Designing a nanobody against a BrnT family toxin

The target is a BrnT family toxin from Betaproteobacteria.

Target sequence: MKYEFDPVKNASNIIKHGLSLEDAQWLEWETAYILEDTRKAYPERRYQALGLIEERLHMLVFCMPDSQTIRVISLRKANRREVKIYAENS

Starting nanobody, numbered sequentially along the chain: EVQLVESGGGLVQPGGSLTLSCAASGFTLDGKFTAWYRQAPGKKRELVAGIILDGLTYYMDSVKGRFTISRDNAKNSVYLQMNSLRAEDTAVYYCATTISGRWVSVRNEASYDLWGQGTLVTVSS

Computed backbone of the complex, before any changes:
């Protein structure tokens, strides 16, 4: 699985959230919960993932340009509502 | 009406191959979670392989390297290529998909809203 990102979005993500988009590569997909992101009419399908990175729940926004590639759009620690969603679905 | 229809099951010798098909009607599989589950006699139904989003795949450990899940969006179908079949692969194989807009996980059976009727695979000498 290849991970890619826009360097400008990575810089913005570091400023906003203190995290590099590179860290998305450590997300545990097997235990992740995923929802299609329909908050806007994006040019391609986008997804939200609630998944663990080093035992801490994170929110990842991503798309898949192809079956082997995840394009990372944003990454942050999960908020309290999202932790509750994860716990209720687990 | 929405439905999933599996096909391609049958009797095969150990070491043989089969391709299972799952055709969807009444909705599109593109962007959905779709999985193959199997249930052997006297056992709980277990996840075999899943394909989610635009091609992120998951396999149970015992089938990695032998089975391949794929999706053909033009045919609105998901396939399971099963190679190097073993007696323990004998089961009814079910196709399942998500059709609701809620949080889903590939490993959580409760995530899958729609199930096919199943197709029998028998691996025997």
């Amino acid at each position: 699985m290849k991970y890619e990102f826009d360097p400008v979005k990575n810089a913005s993500n570091i400023i906003k959230h203190g995290l590099s988009l590179e860290d998305a590569q450590w997300l545990e997909w097997e235990t992740a919960y995923i929802l299609e992101d329909t908050r806007k009419a994006y040019p391609e399908r986008r997804y939200q993932a609630l998944g663990l990175i080093e035992e801490r729940l994170h929110m990842l926004v991503f798309c898949m340009p192809d079956s082997q590639t995840i394009r990372v759009i944003s990454l942050r620690k999960a908020n309290r509502r999202e932790v509750k969603i994860y716990a209720e679905n687990s | 009406e929405v439905q999933l229809v599996e096909s391609g099951g049958g009797l095969v010798q150990p070491g043989g191959s089969l391709t299972l098909s799952c055709a969807a009607s009444g909705f599109t599989l593109d962007g959905k979670f779709t999985a193959w589950y199997r249930q052997a006699p006297g056992k709980k139904r277990e996840l075999v392989a899943g394909i989610i989003l635009d091609g992120l795949t998951y396999y149970m450990d015992s089938v990695k390297g032998r089975f391949t899940i794929s999706r053909d969006n033009a045919k609105n179908s998901v396939y399971l290529q099963m190679n190097s079949l073993r007696a323990e692969d004998t089961a009814v194989y079910y196709c399942a998909t998500t059709i609701s807009g809620r949080w889903v996980s590939v490993r959580n059976e409760a995530s899958y809203d729609l199930w096919g009727q199943g197709t029998l695979v028998t691996v025997s000498s």

Every structure and binding outcome here is a computed estimate, and none has been measured.

1. We begin with V104A, in the binder's CDR3, where the valine makes a backbone-to-backbone hydrogen bond with target I34. Variant V104A is predicted to behave as an improved binder and becomes the running best. Alanine keeps the bond, and binder N108 now rests against target Y33. A backbone bond needs no particular side chain, and a smaller one may let the loop settle more easily.

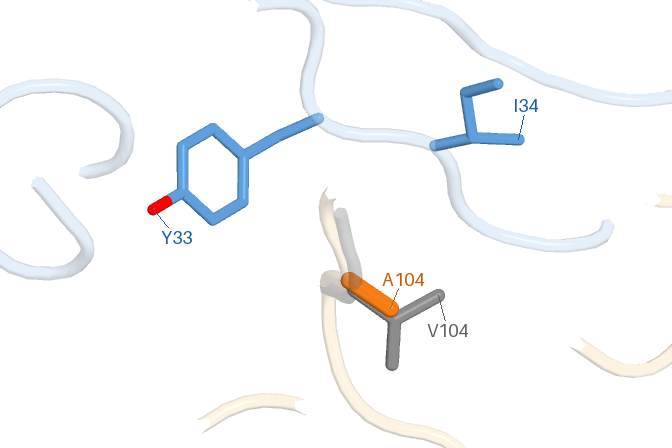
V104A beside target Y33 and I34, with the old side chain in gray, the new one in orange and target residues in blue. Throughout, dashed lines are the polar contacts of just the one model drawn; the text follows the consensus of the predictions, so the two can differ.

2. V106F changes a CDR3 valine that lies against target E30. The variant shows essentially unchanged predicted binding and is not kept. Phenylalanine only grazes target W29, E30 and A32. Elsewhere, binder I52 reaches target I34 and binder W103 reaches target M59, while binder L56 leaves target M1. The ring probably buries too little surface to help.

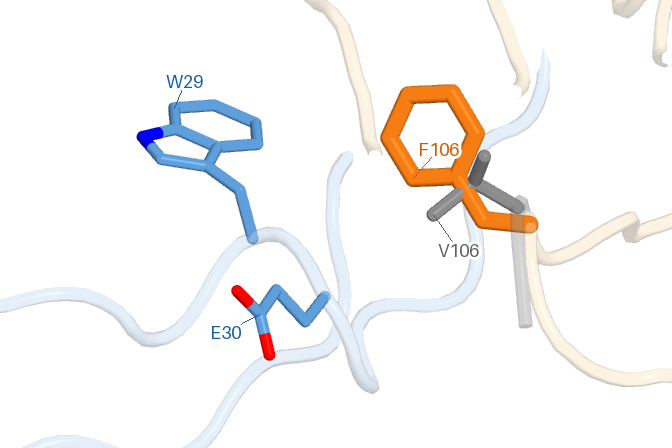
V106F with target W29 and E30.

3. S105M replaces a CDR3 serine that hydrogen-bonds to the backbone of target A32 and touches target Y33. When introduced into this binder, it has little effect on predicted binding, so serine stays. Methionine lies along target E30, T31, A32 and Y33 but gives up the hydrogen bond. The added surface and the lost bond may roughly cancel.

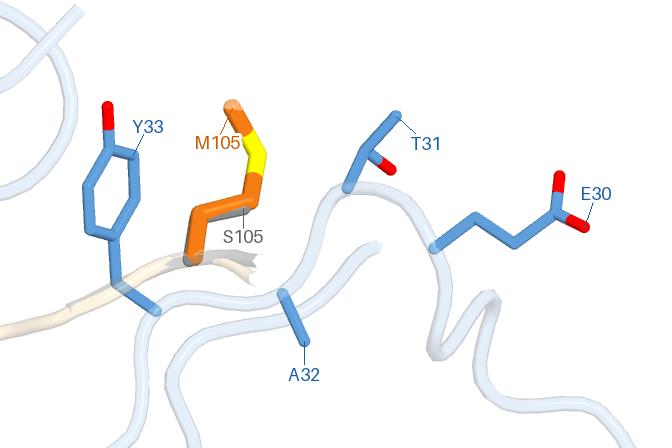
S105M with target E30, T31, A32 and Y33.

4. W103S alters the CDR3 tryptophan that nestles among target Y33, I34, L35, Q48, L50 and I85. The thing to know about W103S is that it greatly weakens the modelled interaction, and it is dropped. Serine hydrogen-bonds to target Y33 and touches only that residue and L35. New hydrogen bonds appear elsewhere, including a backbone one between binder R102 and target E36, but they apparently cannot replace a large ring covering a mostly hydrophobic patch.

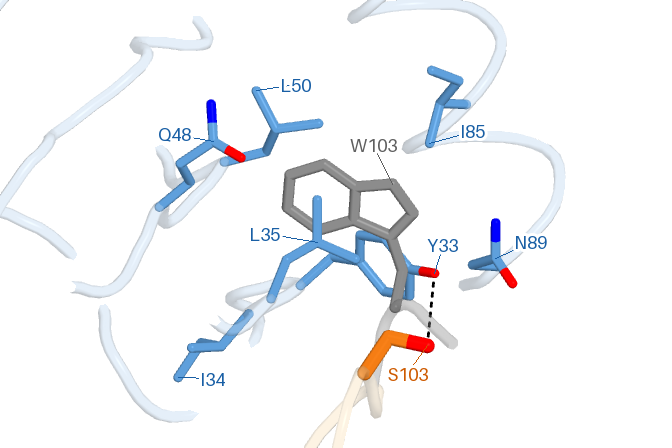
W103S with target Y33, I34, L35, Q48, L50, I85 and N89.

5. D30R/F33Y changes the binder's CDR1, where D30 forms a salt bridge with target R45 and F33 leans on target I34. If this pair is tested, it is expected to come out far behind the running best, so neither is kept. The tyrosine still meets I34, but the arginine puts a positive charge near R45. Repulsion is a plausible cause, although the two substitutions are not separated.

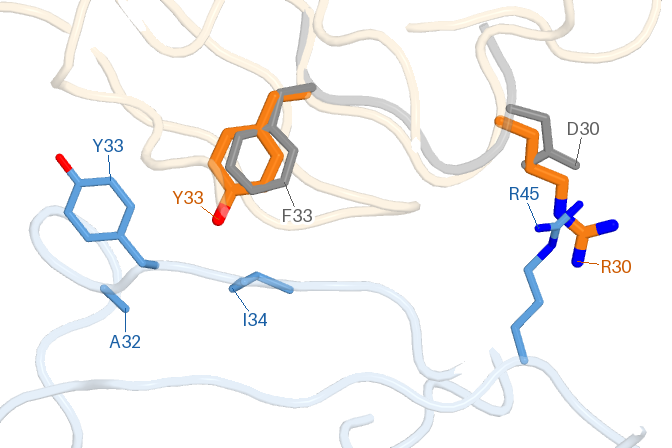
D30R/F33Y with target A32, Y33, I34 and R45.

6. A104L enlarges the CDR3 alanine whose backbone pairs with target I34. For this variant, the predicted strength of binding shrinks sharply, and alanine stays. Leucine makes the same backbone bond, so the contacts do not explain the loss. The order of alanine, then valine, then leucine suggests that bulk is unwelcome here.

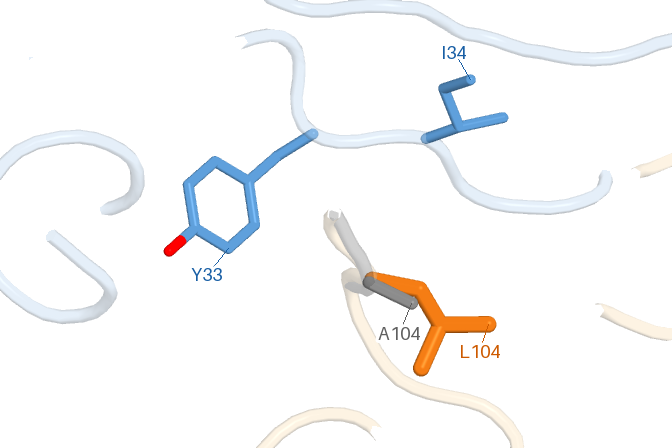
A104L with target Y33 and I34.

7. F33S removes the CDR1 ring that rests on target I34. Variant F33S behaves in the prediction as a badly compromised binder and is set aside. Serine finds no lasting contact with the target. It is probably too short and polar to cover the isoleucine's hydrophobic side chain.

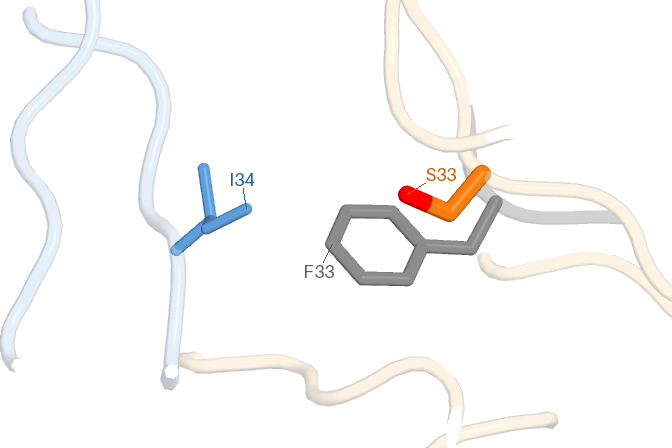
F33S with target I34.

8. L53I reshapes a CDR2 leucine that sits against target Y47, F62 and M64. The L53I variant shows about the same computed binding, and leucine is retained. Isoleucine touches the same residues, suggesting that this hydrophobic patch accepts different branching in a side chain of equal size.

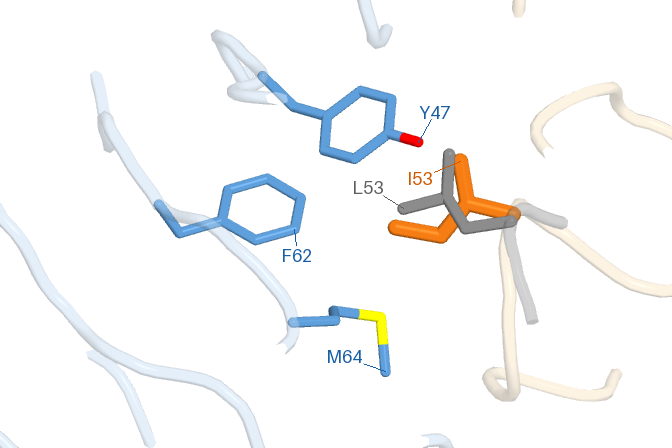
L53I with target Y47, F62 and M64.

9. W103L/N108M replaces the CDR3 tryptophan on the patch around target L35 and L50, along with an asparagine that hydrogen-bonds to target Y33 and the backbone of target N89. When introduced together, they severely impair predicted binding and are discarded. The binder can no longer be placed reliably, so its new contacts are unknown. Losing the tryptophan may be enough, given W103S, but N108M could contribute.

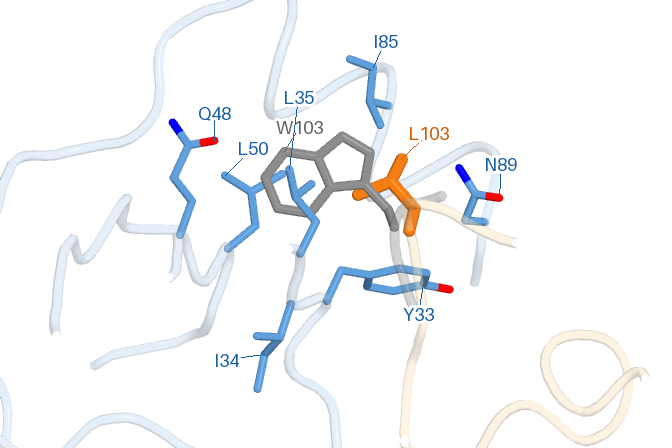
W103L with target Y33, I34, L35, Q48, L50, I85 and N89.

10. L53N/L56V changes two CDR2 leucines: L53 touches target Y47, F62 and M64, and L56 touches target M1, W29 and M64. The thing to know is that the pair greatly weakens the predicted interaction, so both leucines stay. Of those partners, asparagine keeps only M64 and valine only W29. A polar residue and a shorter one probably leave hydrophobic surface uncovered, though their shares of the loss are unknown.

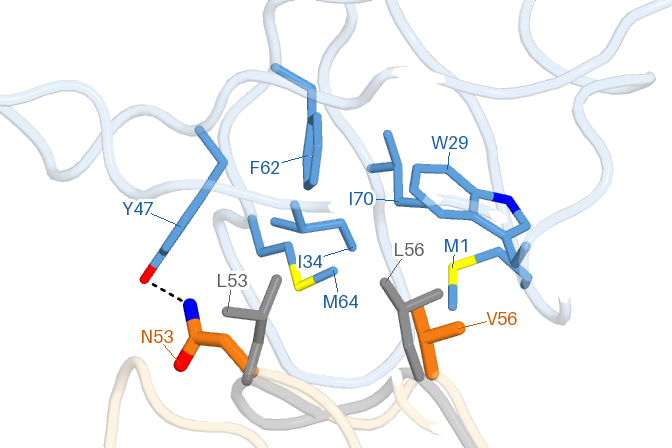
L53N/L56V with target M1, W29, I34, Y47, F62, M64 and I70.

11. G31E/W103V alters a CDR1 glycine that brushes target R45 and Y47, and the CDR3 tryptophan seated among target Y33, L35, L50 and their neighbors. If tested, it should by this prediction fall far behind the running best, and it is not adopted. No dependable bound arrangement emerges. Valine is probably too small to stand in for tryptophan, and the glutamate's effect cannot be read separately.

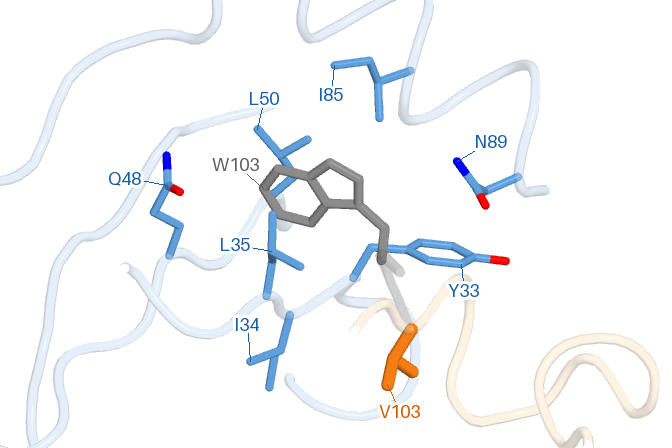
W103V, laid onto the earlier design's pose, with target Y33, I34, L35, Q48, L50, I85 and N89.

12. S105N changes the CDR3 serine that bonds to the backbone of target A32 and touches target Y33. For this variant, the predicted strength of binding grows, and the running best becomes V104A/S105N. Asparagine keeps both contacts and adds a hydrogen bond to the backbone of target E30, although binder N108 no longer lies against Y33. The amide's longer reach probably lets it satisfy more of the target's exposed backbone.

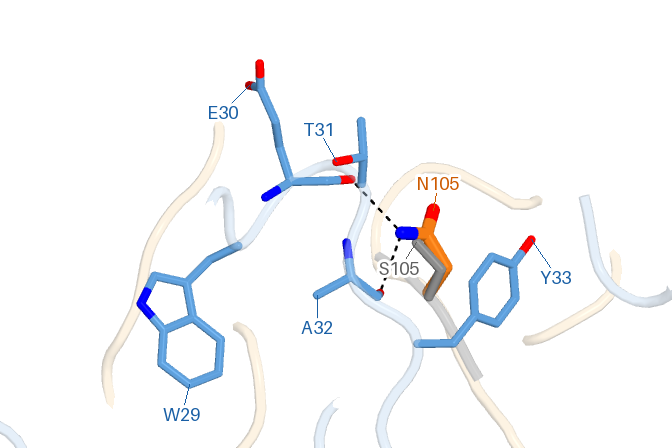
S105N with target W29, E30, T31, A32 and Y33.

13. L53F puts a ring in place of the CDR2 leucine, which now touches target I34, Y47 and F62. Variant L53F is modelled as a much poorer binder and is dropped. Phenylalanine keeps those partners and adds target M64, and binder D54 gains a salt bridge with target R45. However, binder I52 and L56 both lose target W29, and L56 also loses target I70. The ring may push the rest of CDR2 out of position.

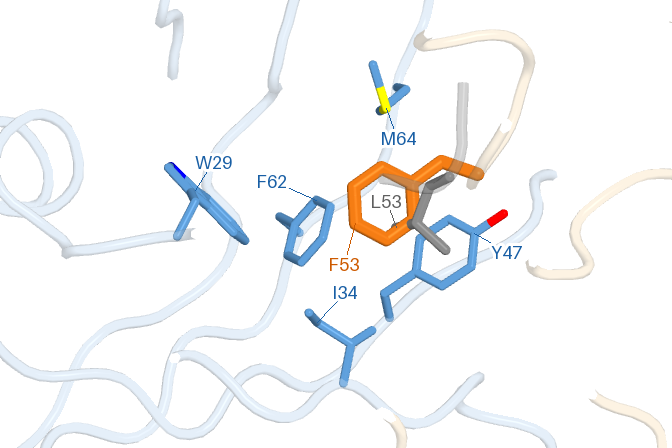
L53F with target W29, I34, Y47, F62 and M64.

14. W103I/A104W shifts the tryptophan one step along CDR3, from the position covering target L35 and L50 to the one whose backbone pairs with target I34. The variant shows far poorer predicted binding and is not kept. Its placement on the target is uncertain. Both substitutions are suspect, since shrinking residue 103 and enlarging residue 104 are each costly in earlier variants.

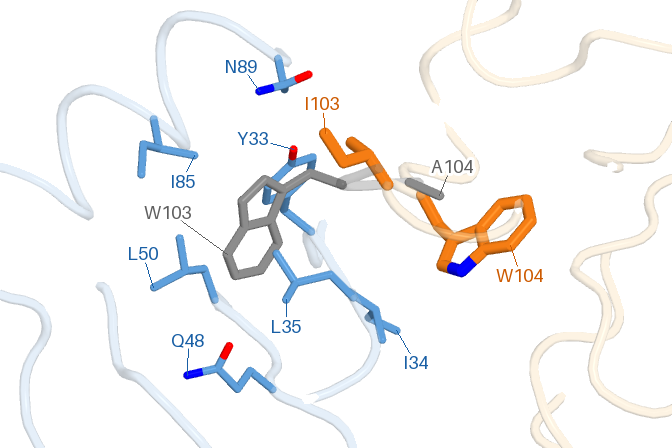
W103I/A104W with target Y33, I34, L35, Q48, L50, I85 and N89.

15. L56M/G101D changes a CDR2 leucine now touching target M1, W29 and I70, and a CDR3 glycine that skims target L35. When introduced into this binder, the pair improves predicted binding, and both join the running best. Methionine keeps M1 and W29 and trades I70 for target M64, while aspartate still only skims L35. Binder D54 gains a salt bridge with target R45, plus a hydrogen bond and packing with target Y47, though binder I52 and V106 lose contacts. A reseated CDR2 could explain the gain, but neither substitution can be credited alone.

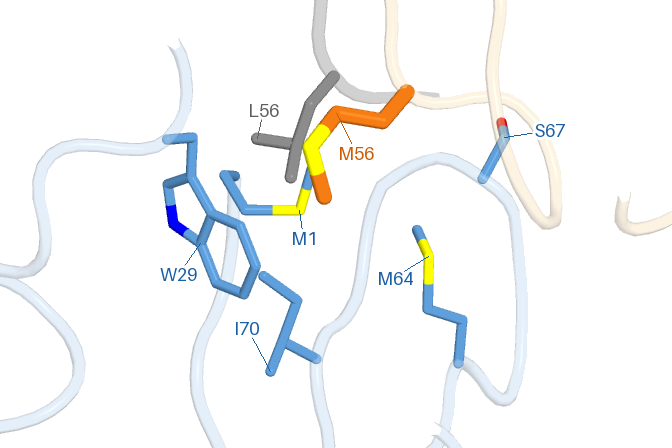
L56M with target M1, W29, M64, S67 and I70.

16. L53I/R107Y alters the CDR2 leucine on target I34, Y47, F62 and M64, and a CDR3 arginine lying against target E30. The thing to know about this pair is that it markedly weakens the computed interaction, so it is discarded. Isoleucine loses I34, and tyrosine stays against E30. Binder Y58 also leaves E30, and binder N108 loses its bond to target N89. Since L53I alone is neutral, suspicion falls on the bulky tyrosine, but that comparison comes from an earlier running best.

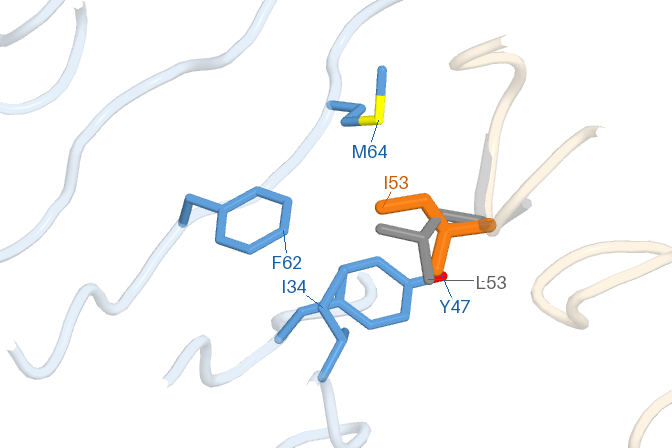
L53I with target I34, Y47, F62 and M64.

17. N105Q/R107T replaces the CDR3 asparagine bonded to the backbone of target E30 and A32, and the arginine beside E30. If it is tested, it is expected to come out level with the running best, which stays as it is. Glutamine bonds instead to the backbone of target T31 and lies along T31, A32 and Y33, while threonine bonds to the backbone of E30. The new bonds may simply compensate for the old.

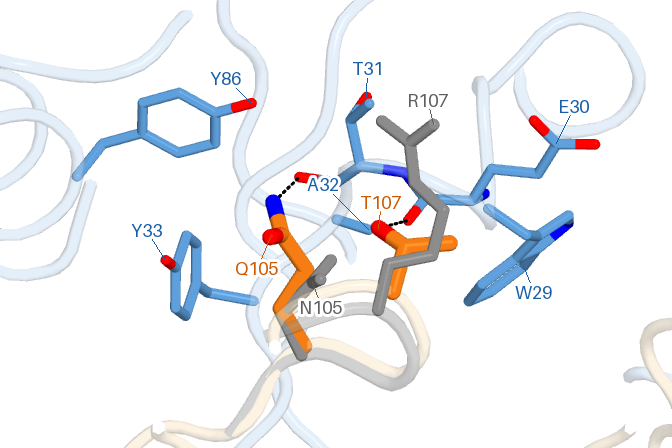
N105Q/R107T with target W29, E30, T31, A32, Y33 and Y86.

18. R107K exchanges the CDR3 arginine against target E30 for another positive residue. For this variant, the predicted strength of binding persists, and arginine is retained. Lysine stays against E30 and forms a salt bridge with it. Such a bridge may earn little because both charges must give up some contact with water.

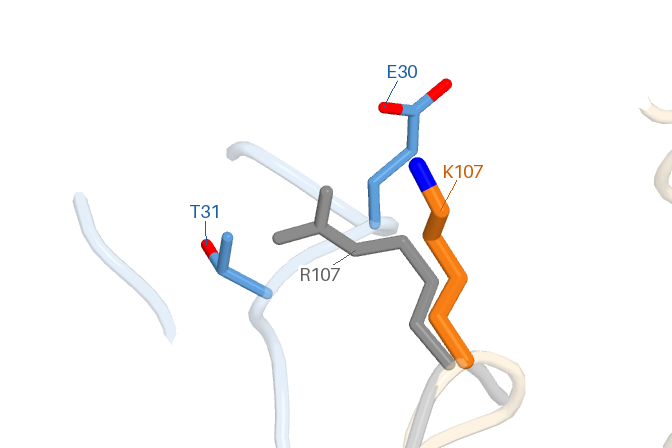
R107K with target E30 and T31.

19. W103V/A104N changes the CDR3 tryptophan on the patch around target L35 and L50, and the alanine paired with target I34. Variant W103V/A104N is predicted to behave as a severely compromised binder and is dropped. The modelled complex is too uncertain to give contacts. Loss of the large ring is a likely cause, perhaps compounded by a bigger residue at 104.

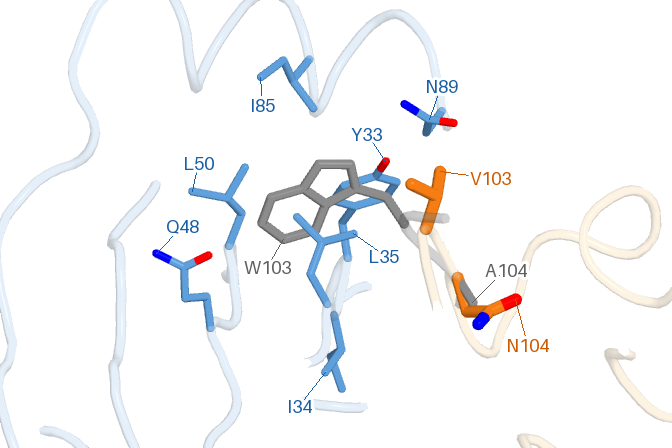
W103V/A104N with target Y33, I34, L35, Q48, L50, I85 and N89.

The best design overall is L56M/G101D/V104A/S105N. It is predicted to bind far better than the starting nanobody, and its interface is modelled with confidence.

Final sequence: EVQLVESGGGLVQPGGSLTLSCAASGFTLDGKFTAWYRQAPGKKRELVAGIILDGMTYYMDSVKGRFTISRDNAKNSVYLQMNSLRAEDTAVYYCATTISDRWANVRNEASYDLWGQGTLVTVSS

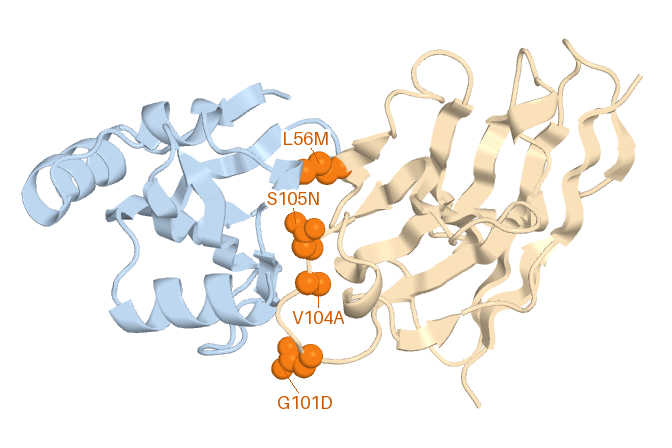
The whole final complex, with the target in pale blue, the binder in pale orange and the side chains that differ from the start as orange spheres.

In the binder's CDR3, the predictions favor tryptophan at 103, covering target Y33, I34, L35, Q48, L50 and I85; every variant without it fares much worse. Beside it they favor a small alanine at 104, whose backbone pairs with target I34, and asparagine at 105, which bonds to the backbone of target E30 and A32. Positions 106 and 107 allow some freedom, accepting phenylalanine and lysine respectively without gain.

In CDR2, they favor a medium aliphatic residue at 53, against target Y47, F62 and M64, and a hydrophobic residue at 56, against target M1 and W29, where methionine does best in the company of G101D. In CDR1, they favor phenylalanine at 33 over target I34. The binder's acidic D30 and D54 both pair with target R45.

The predictions argue against shrinking binder residue 103 or 33, enlarging 104, and placing a ring at 53. On the less certain evidence of paired substitutions, they also discourage a positive charge near target R45, tyrosine at binder position 107, and polar or shortened side chains at binder positions 53 and 56.